Interviewer: A tryptophan near the start of our target, a phosphoribosyltransferase, marks the site for this 64-residue, two-helix minibinder.

Target: MNWKIECDALFDPEWFTISQMIMEVSQPFREAHGVPRGGVKLGNLLKQYGTKKEEDPICIIDDVLTTGGSMIEYAETEFENENVIGWVVFARTQLPQWVDALFRMPYIDEEGRIVKMIGINS

Starting binder: NDALEEVLEENEEKLIRLLRKQLEKKGEDSEVYDELTKLFKRIMKIFKKWIEEFLEEVEERKEQ

Predicted starting complex, target first:
Amino acid sequence: MNWKIECDALFDPEWFTISQMIMEVSQPFREAHGVPRGGVKLGNLLKQYGTKKEEDPICIIDDVLTTGGSMIEYAETEFENENVIGWVVFARTQLPQWVDALFRMPYIDEEGRIVKMIGINS
Amino acid sequence: NDALEEVLEENEEKLIRLLRKQLEKKGEDSEVYDELTKLFKRIMKIFKKWIEEFLEEVEERKEQ
């Protein structure tokens, strides 16, 4: 697989700033939970911002969205009957309807079509 | 290609907006500015690497 993001280049203070960027644009969430393993650090940083209000959704976190399977499986197994939202920093595929991304990049879909992400990050 | 340039510019503009808000919150102290500048450069490098990898994937599919 040739599509890899190198999030390992980011250091702890930068992850903290990224968590704050998410909070500038996110709707309120009750609790934040990171998908193992890539989402755990960011999820832990976001936990302090949970409202703990029953009406707010659970927020599921990953660092990069490549297929979305891990986030969907995590939501279904850990939060089956909960209202959920999701956050990723970088997306390189189509987002599930309940997931948002700070930065969306062009990708090739399963039919081989180029998807350019124009106007999404405004 | 012009569309890829537009996507990169849109991501850069969003990044700058988010970083400007962080600078407002943390203050204009030189250490904060330096940290945010380093973050800007690293994320821009990630964007550019993704564009390069995307273009390589496109070329690989044409060869198959």

Designer: Every structure and binding outcome here is computed, not measured. Each round modifies the best design so far, the reference.

Interviewer: Binder L36 grazes target T17, while binder F47 rests against target F90, F103 and M105. Does L36N/F47M loosen the hold?

Designer: No, the predicted hold is about the same, so the reference stays. Methionine keeps all three partners, suggesting that position 47 needs no ring.

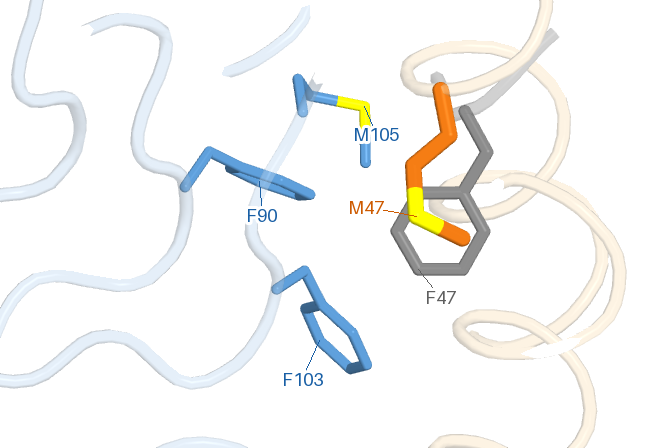
F47M, old side chain gray and new orange, with target F90, F103 and M105 in blue. The close-ups each come from a single predicted structure, whose polar contacts are dashed; the text follows the consensus of the predictions, so the two can differ.

Interviewer: Binder K14 meets target L102, F103 and N121; binder W50 meets target I5, V64, F90 through R92, and M105. Does K14R/W50Y make a better binder?

Designer: Yes, it is predicted to, and becomes the reference. Arginine keeps only target F103. Tyrosine touches target W3, R92 and M105 and hydrogen-bonds to the P106 backbone, which may help, though neither substitution is isolated.

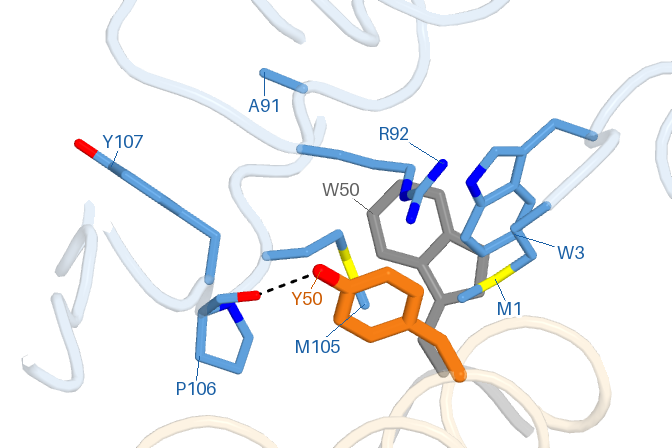
W50Y with target W3, R92, M105 and P106.

Interviewer: Binder L18 lies against target M21 and F103, and binder L19 grazes that methionine. Does L18I/L19A undermine the reference?

Designer: Yes, predicted binding falls sharply. No reliable pose emerges, so contacts cannot explain it; perhaps isoleucine's earlier branching fits poorly.

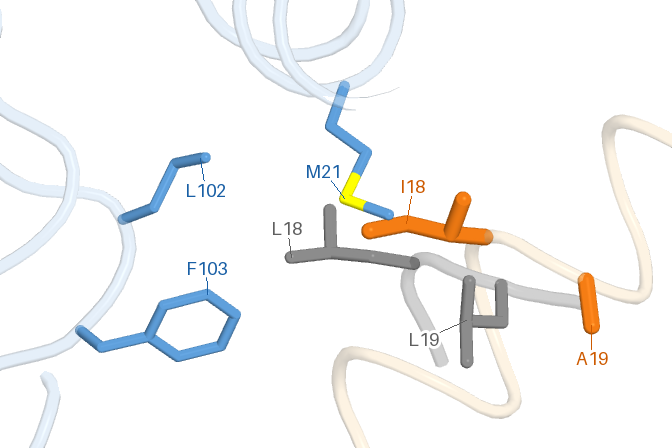
L18I/L19A laid onto the earlier pose, with target M21, L102 and F103.

Interviewer: Binder Q22 touches target T17 and M21; binder I46 touches target W3, E6 and F90. How does Q22Y/I46Y look?

Designer: Very poor: computed binding deteriorates greatly, and the binder's placement is uncertain. Either bulky ring might crowd the interface.

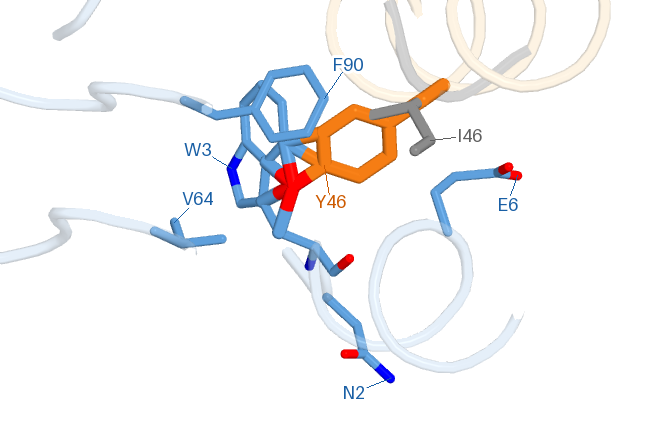
I46Y with target W3, E6 and F90.

Interviewer: Binder E10 touches target I118 and hydrogen-bonds to the G119 backbone. Is E10I/I46V, which also trims the isoleucine beside target F90, worth synthesizing for tighter binding?

Designer: No, it is expected to bind worse. The new isoleucine cannot make that hydrogen bond, and valine trades target W3 and E6 for L10. Either loss could matter.

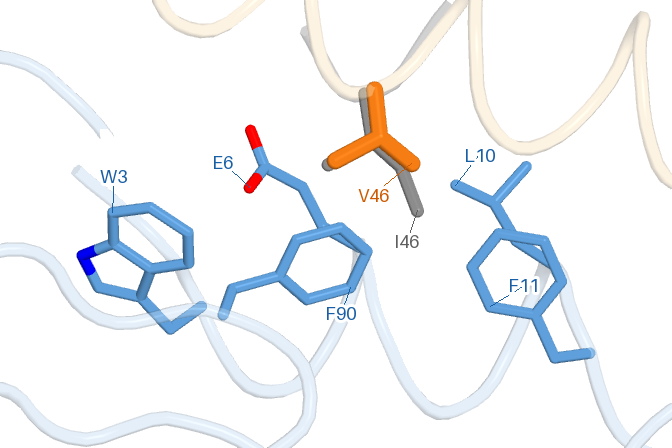
I46V with target W3, E6, L10 and F90.

Interviewer: Binder R42 bonds to target E14 and the A9 backbone, and binder Y50 to target P106. Does R42Q/Y50L sacrifice strength?

Designer: No, modelled strength is roughly preserved, and the reference stands. Those bonds disappear, but leucine sits against target F90, R92 and M105, and binder K38 takes over the salt bridge to target E14, possibly compensating.

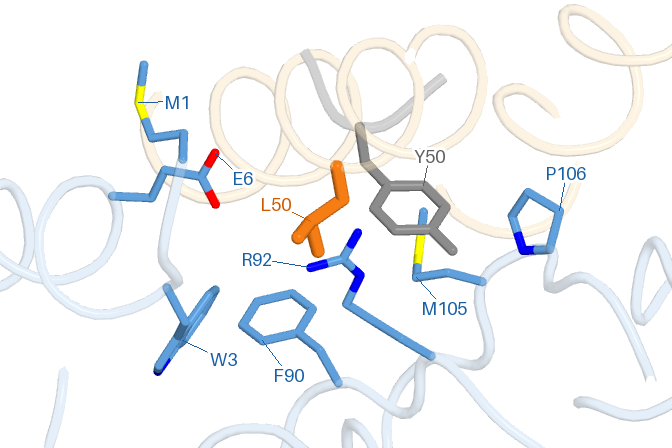
Y50L with target F90, R92, M105 and P106.

Interviewer: Binder E35 skims target P13, and binder E53 touches target M1. Does E35D/E53I weaken the grip?

Designer: No, the predicted grip hardly changes, and neither is kept. Aspartate has no lasting contact and isoleucine still meets target M1, so both positions seem peripheral.

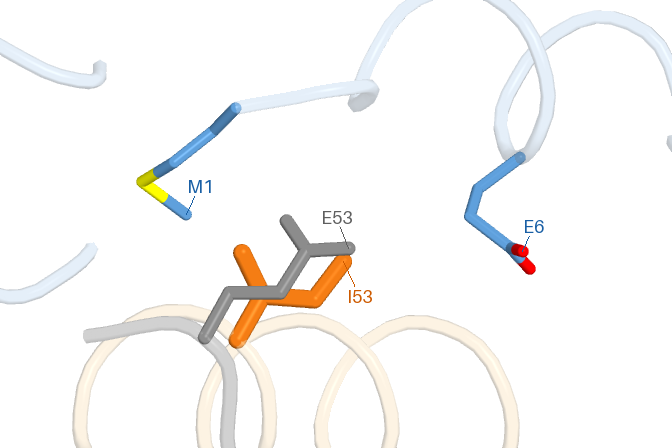
E53I with target M1 and E6.

Interviewer: Binder V7 contacts target P106 and K116, binder Q22 target T17 and M21, and binder Y50 the patch around target M105. Does V7I/Q22L/Y50E improve the binder?

Designer: No, it is predicted to be worse. Isoleucine loses target K116, and leucine shifts to target Q20 and E24. Glutamate bonds to target W3 and R92 but loses P106; charge may be costly in these greasy surroundings, though the causes are entangled.

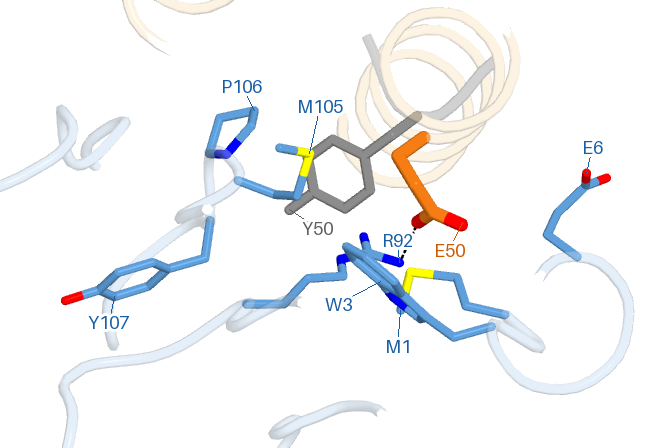
Y50E with target W3, R92, M105 and P106.

Interviewer: Binder R42 spans target A9, L10, F11 and E14, while binder E53 rests on target M1. Does R42K/E53D undercut what already works?

Designer: No, it builds on it, with better predicted binding, and becomes the reference. Lysine keeps the bonds to target A9 and E14, and aspartate moves to target W3. Shorter side chains with the same charges may fit more comfortably.

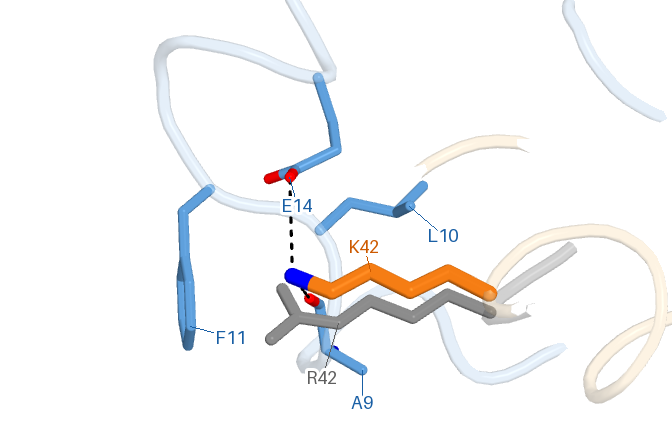
R42K with target A9, L10, F11 and E14.

Interviewer: Binder L39 touches target E14, T17 and I18; binder I51 touches target P106; binder F54 covers target W3, P106 through I108, and I114. How does L39F/I51V/F54E look?

Designer: Poor: modelled binding deteriorates. Phenylalanine adds target M21, but valine scarcely reaches target P106. Glutamate pairs with target R92 and keeps only I108 of the old partners, probably a poor exchange for hydrophobic packing.

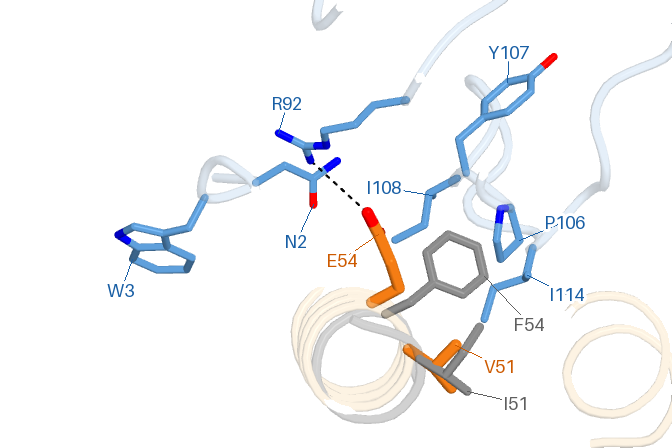
F54E/I51V with target W3, R92, P106, I108 and I114.

Interviewer: Binder A3 touches target K116, while binder I51 and F54 share target P106. Is A3I/I51N/F54V worth making for tighter binding?

Designer: Yes, likely: predicted binding improves, making this the reference. Isoleucine spreads over target I114, V115 and K116, asparagine only brushes target P106, and valine retains target W3, I108 and I114. Binder E6 and E10 also gain salt bridges to target K116. Better coverage of that strand may explain the gain.

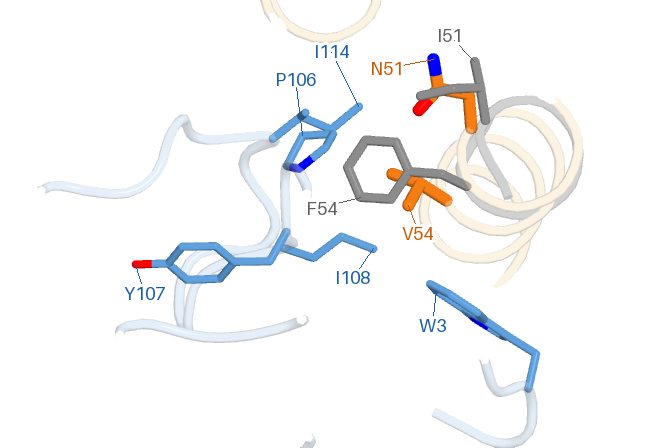
F54V/I51N with target W3, P106, I108 and I114.

Interviewer: Binder L19 now leans on target M21, and binder E35 still skims target P13. Does L19N/E35K cost strength?

Designer: No, computed strength holds about level, leaving the reference in place. Both new residues make little contact, but binder Q22 and L39 reach target M21, perhaps filling in.

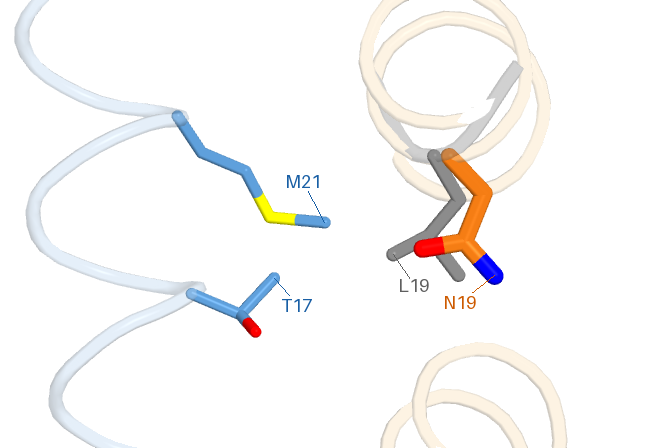
L19N with target T17 and M21.

Interviewer: Binder K38 grazes target E14, and binder R61 lies on target I108. Does K38R/R61I reduce the hold?

Designer: No, the expected hold is similar, and neither carries forward. Each only brushes the old partner, suggesting that these edge contacts contribute little.

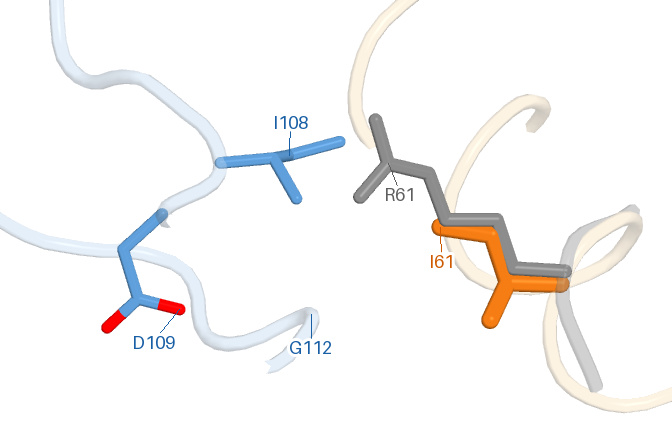
R61I with target I108, D109 and G112.

Interviewer: Binder L4 contacts target P106 and I114, and binder R14 now hydrogen-bonds to the target's L102 backbone. Does L4M/R14Y bind better?

Designer: No, it is predicted to be much the same, so the reference stays. Methionine keeps both partners, while tyrosine swaps the bond for packing against target F103 and N121, apparently an even trade.

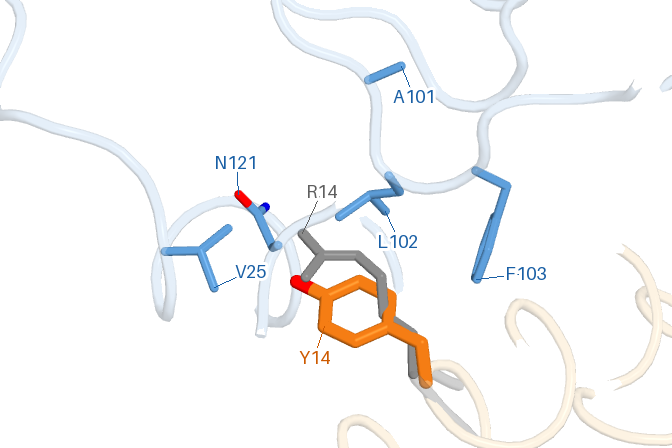
R14Y with target L102, F103 and N121.

Interviewer: Binder L18 nestles among target M21, E24 and F103, and binder K42 pairs with target E14. Does L18R/K42R undermine the reference?

Designer: Yes, severely in the prediction, with no dependable pose. Earlier references accommodate arginine at 42, so the likelier cause is a charge replacing leucine against hydrophobic partners.

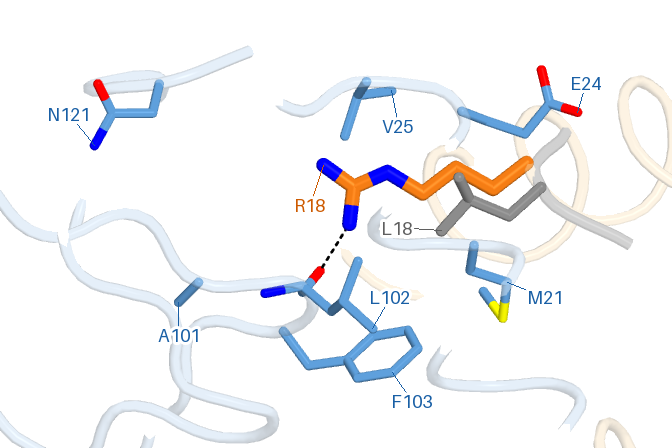
L18R with target M21, E24 and F103.

Interviewer: Binder K42 bonds to target A9 and E14, and binder F47 covers target F90, F103 and M105. How does K42I/F47L look?

Designer: Unremarkable: predicted binding is essentially unchanged, and the reference remains. Isoleucine touches target A9, L10 and E14 without polar bonds, and leucine keeps target F90 and M105. Nonpolar contact seems sufficient here.

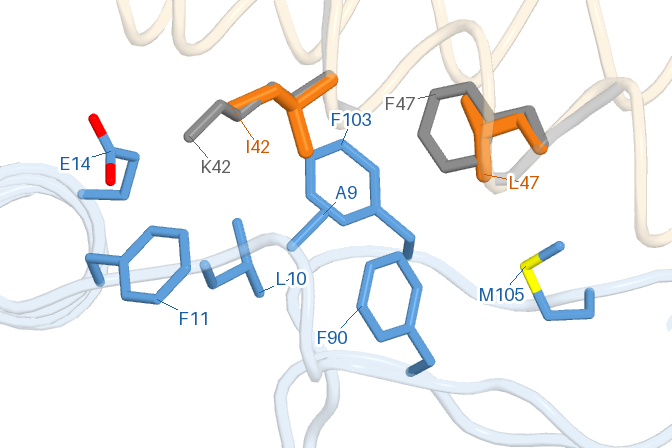
K42I/F47L with target A9, E14, F90, F103 and M105.

Interviewer: Binder L15 and I43 both touch target F103, and binder V58 touches target I108 and I114. Is L15F/I43L/V58P worth synthesizing?

Designer: No, it is expected to bind far worse. Phenylalanine adds target M21 and leucine adds target F90, but proline loses both partners, and binder L18 leaves target F103. Proline may distort the helix, or the ring may displace its neighbours.

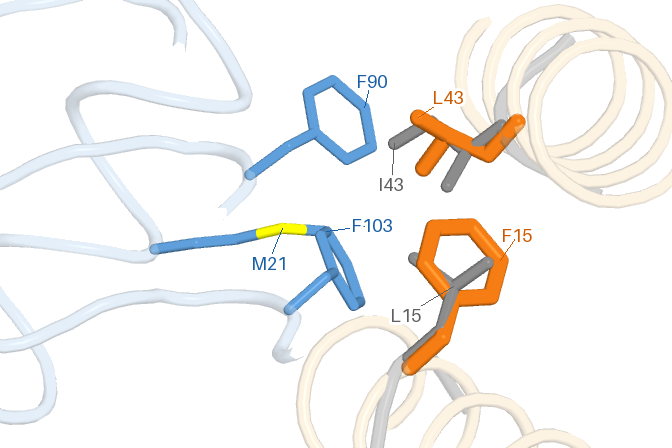
I43L/L15F with target M21, F90 and F103.

Interviewer: Which design is best overall?

Designer: The one carrying A3I/K14R/R42K/W50Y/I51N/E53D/F54V. Its interface is confidently modelled, and its predicted binding is far better than the starting design's.

Final binder: NDILEEVLEENEERLIRLLRKQLEKKGEDSEVYDELTKLFKKIMKIFKKYNEDVLEEVEERKEQ

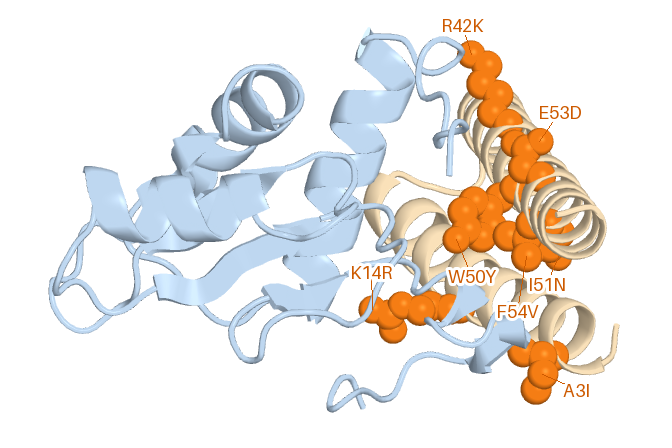
The final complex, target pale blue and binder pale orange, with side chains that differ from the start as orange spheres.

Interviewer: What does this target want from a binder?

Designer: The predictions favor hydrophobic coverage from both helices, though grouped substitutions leave individual credit uncertain. On the first helix, that means isoleucine at 3 along target I114 through K116, acids at 6 and 10 facing target K116, and leucines at 15 and 18 against target F103.

On the second, they favor isoleucine at 46 and a sizeable nonpolar residue at 47 over target F90, tyrosine or leucine at 50 beside target M105, and a hydrophobic residue such as valine at 54 and 58 against target I108 and I114. Lysine at 42 and aspartate at 53 help as a pair, though both positions tolerate variety.

The predictions disfavor designs with charge at binder positions 18, 50 or 54, a reshaped 18, a larger or smaller 46, or proline in the second helix. A new salt bridge does not necessarily repay lost packing.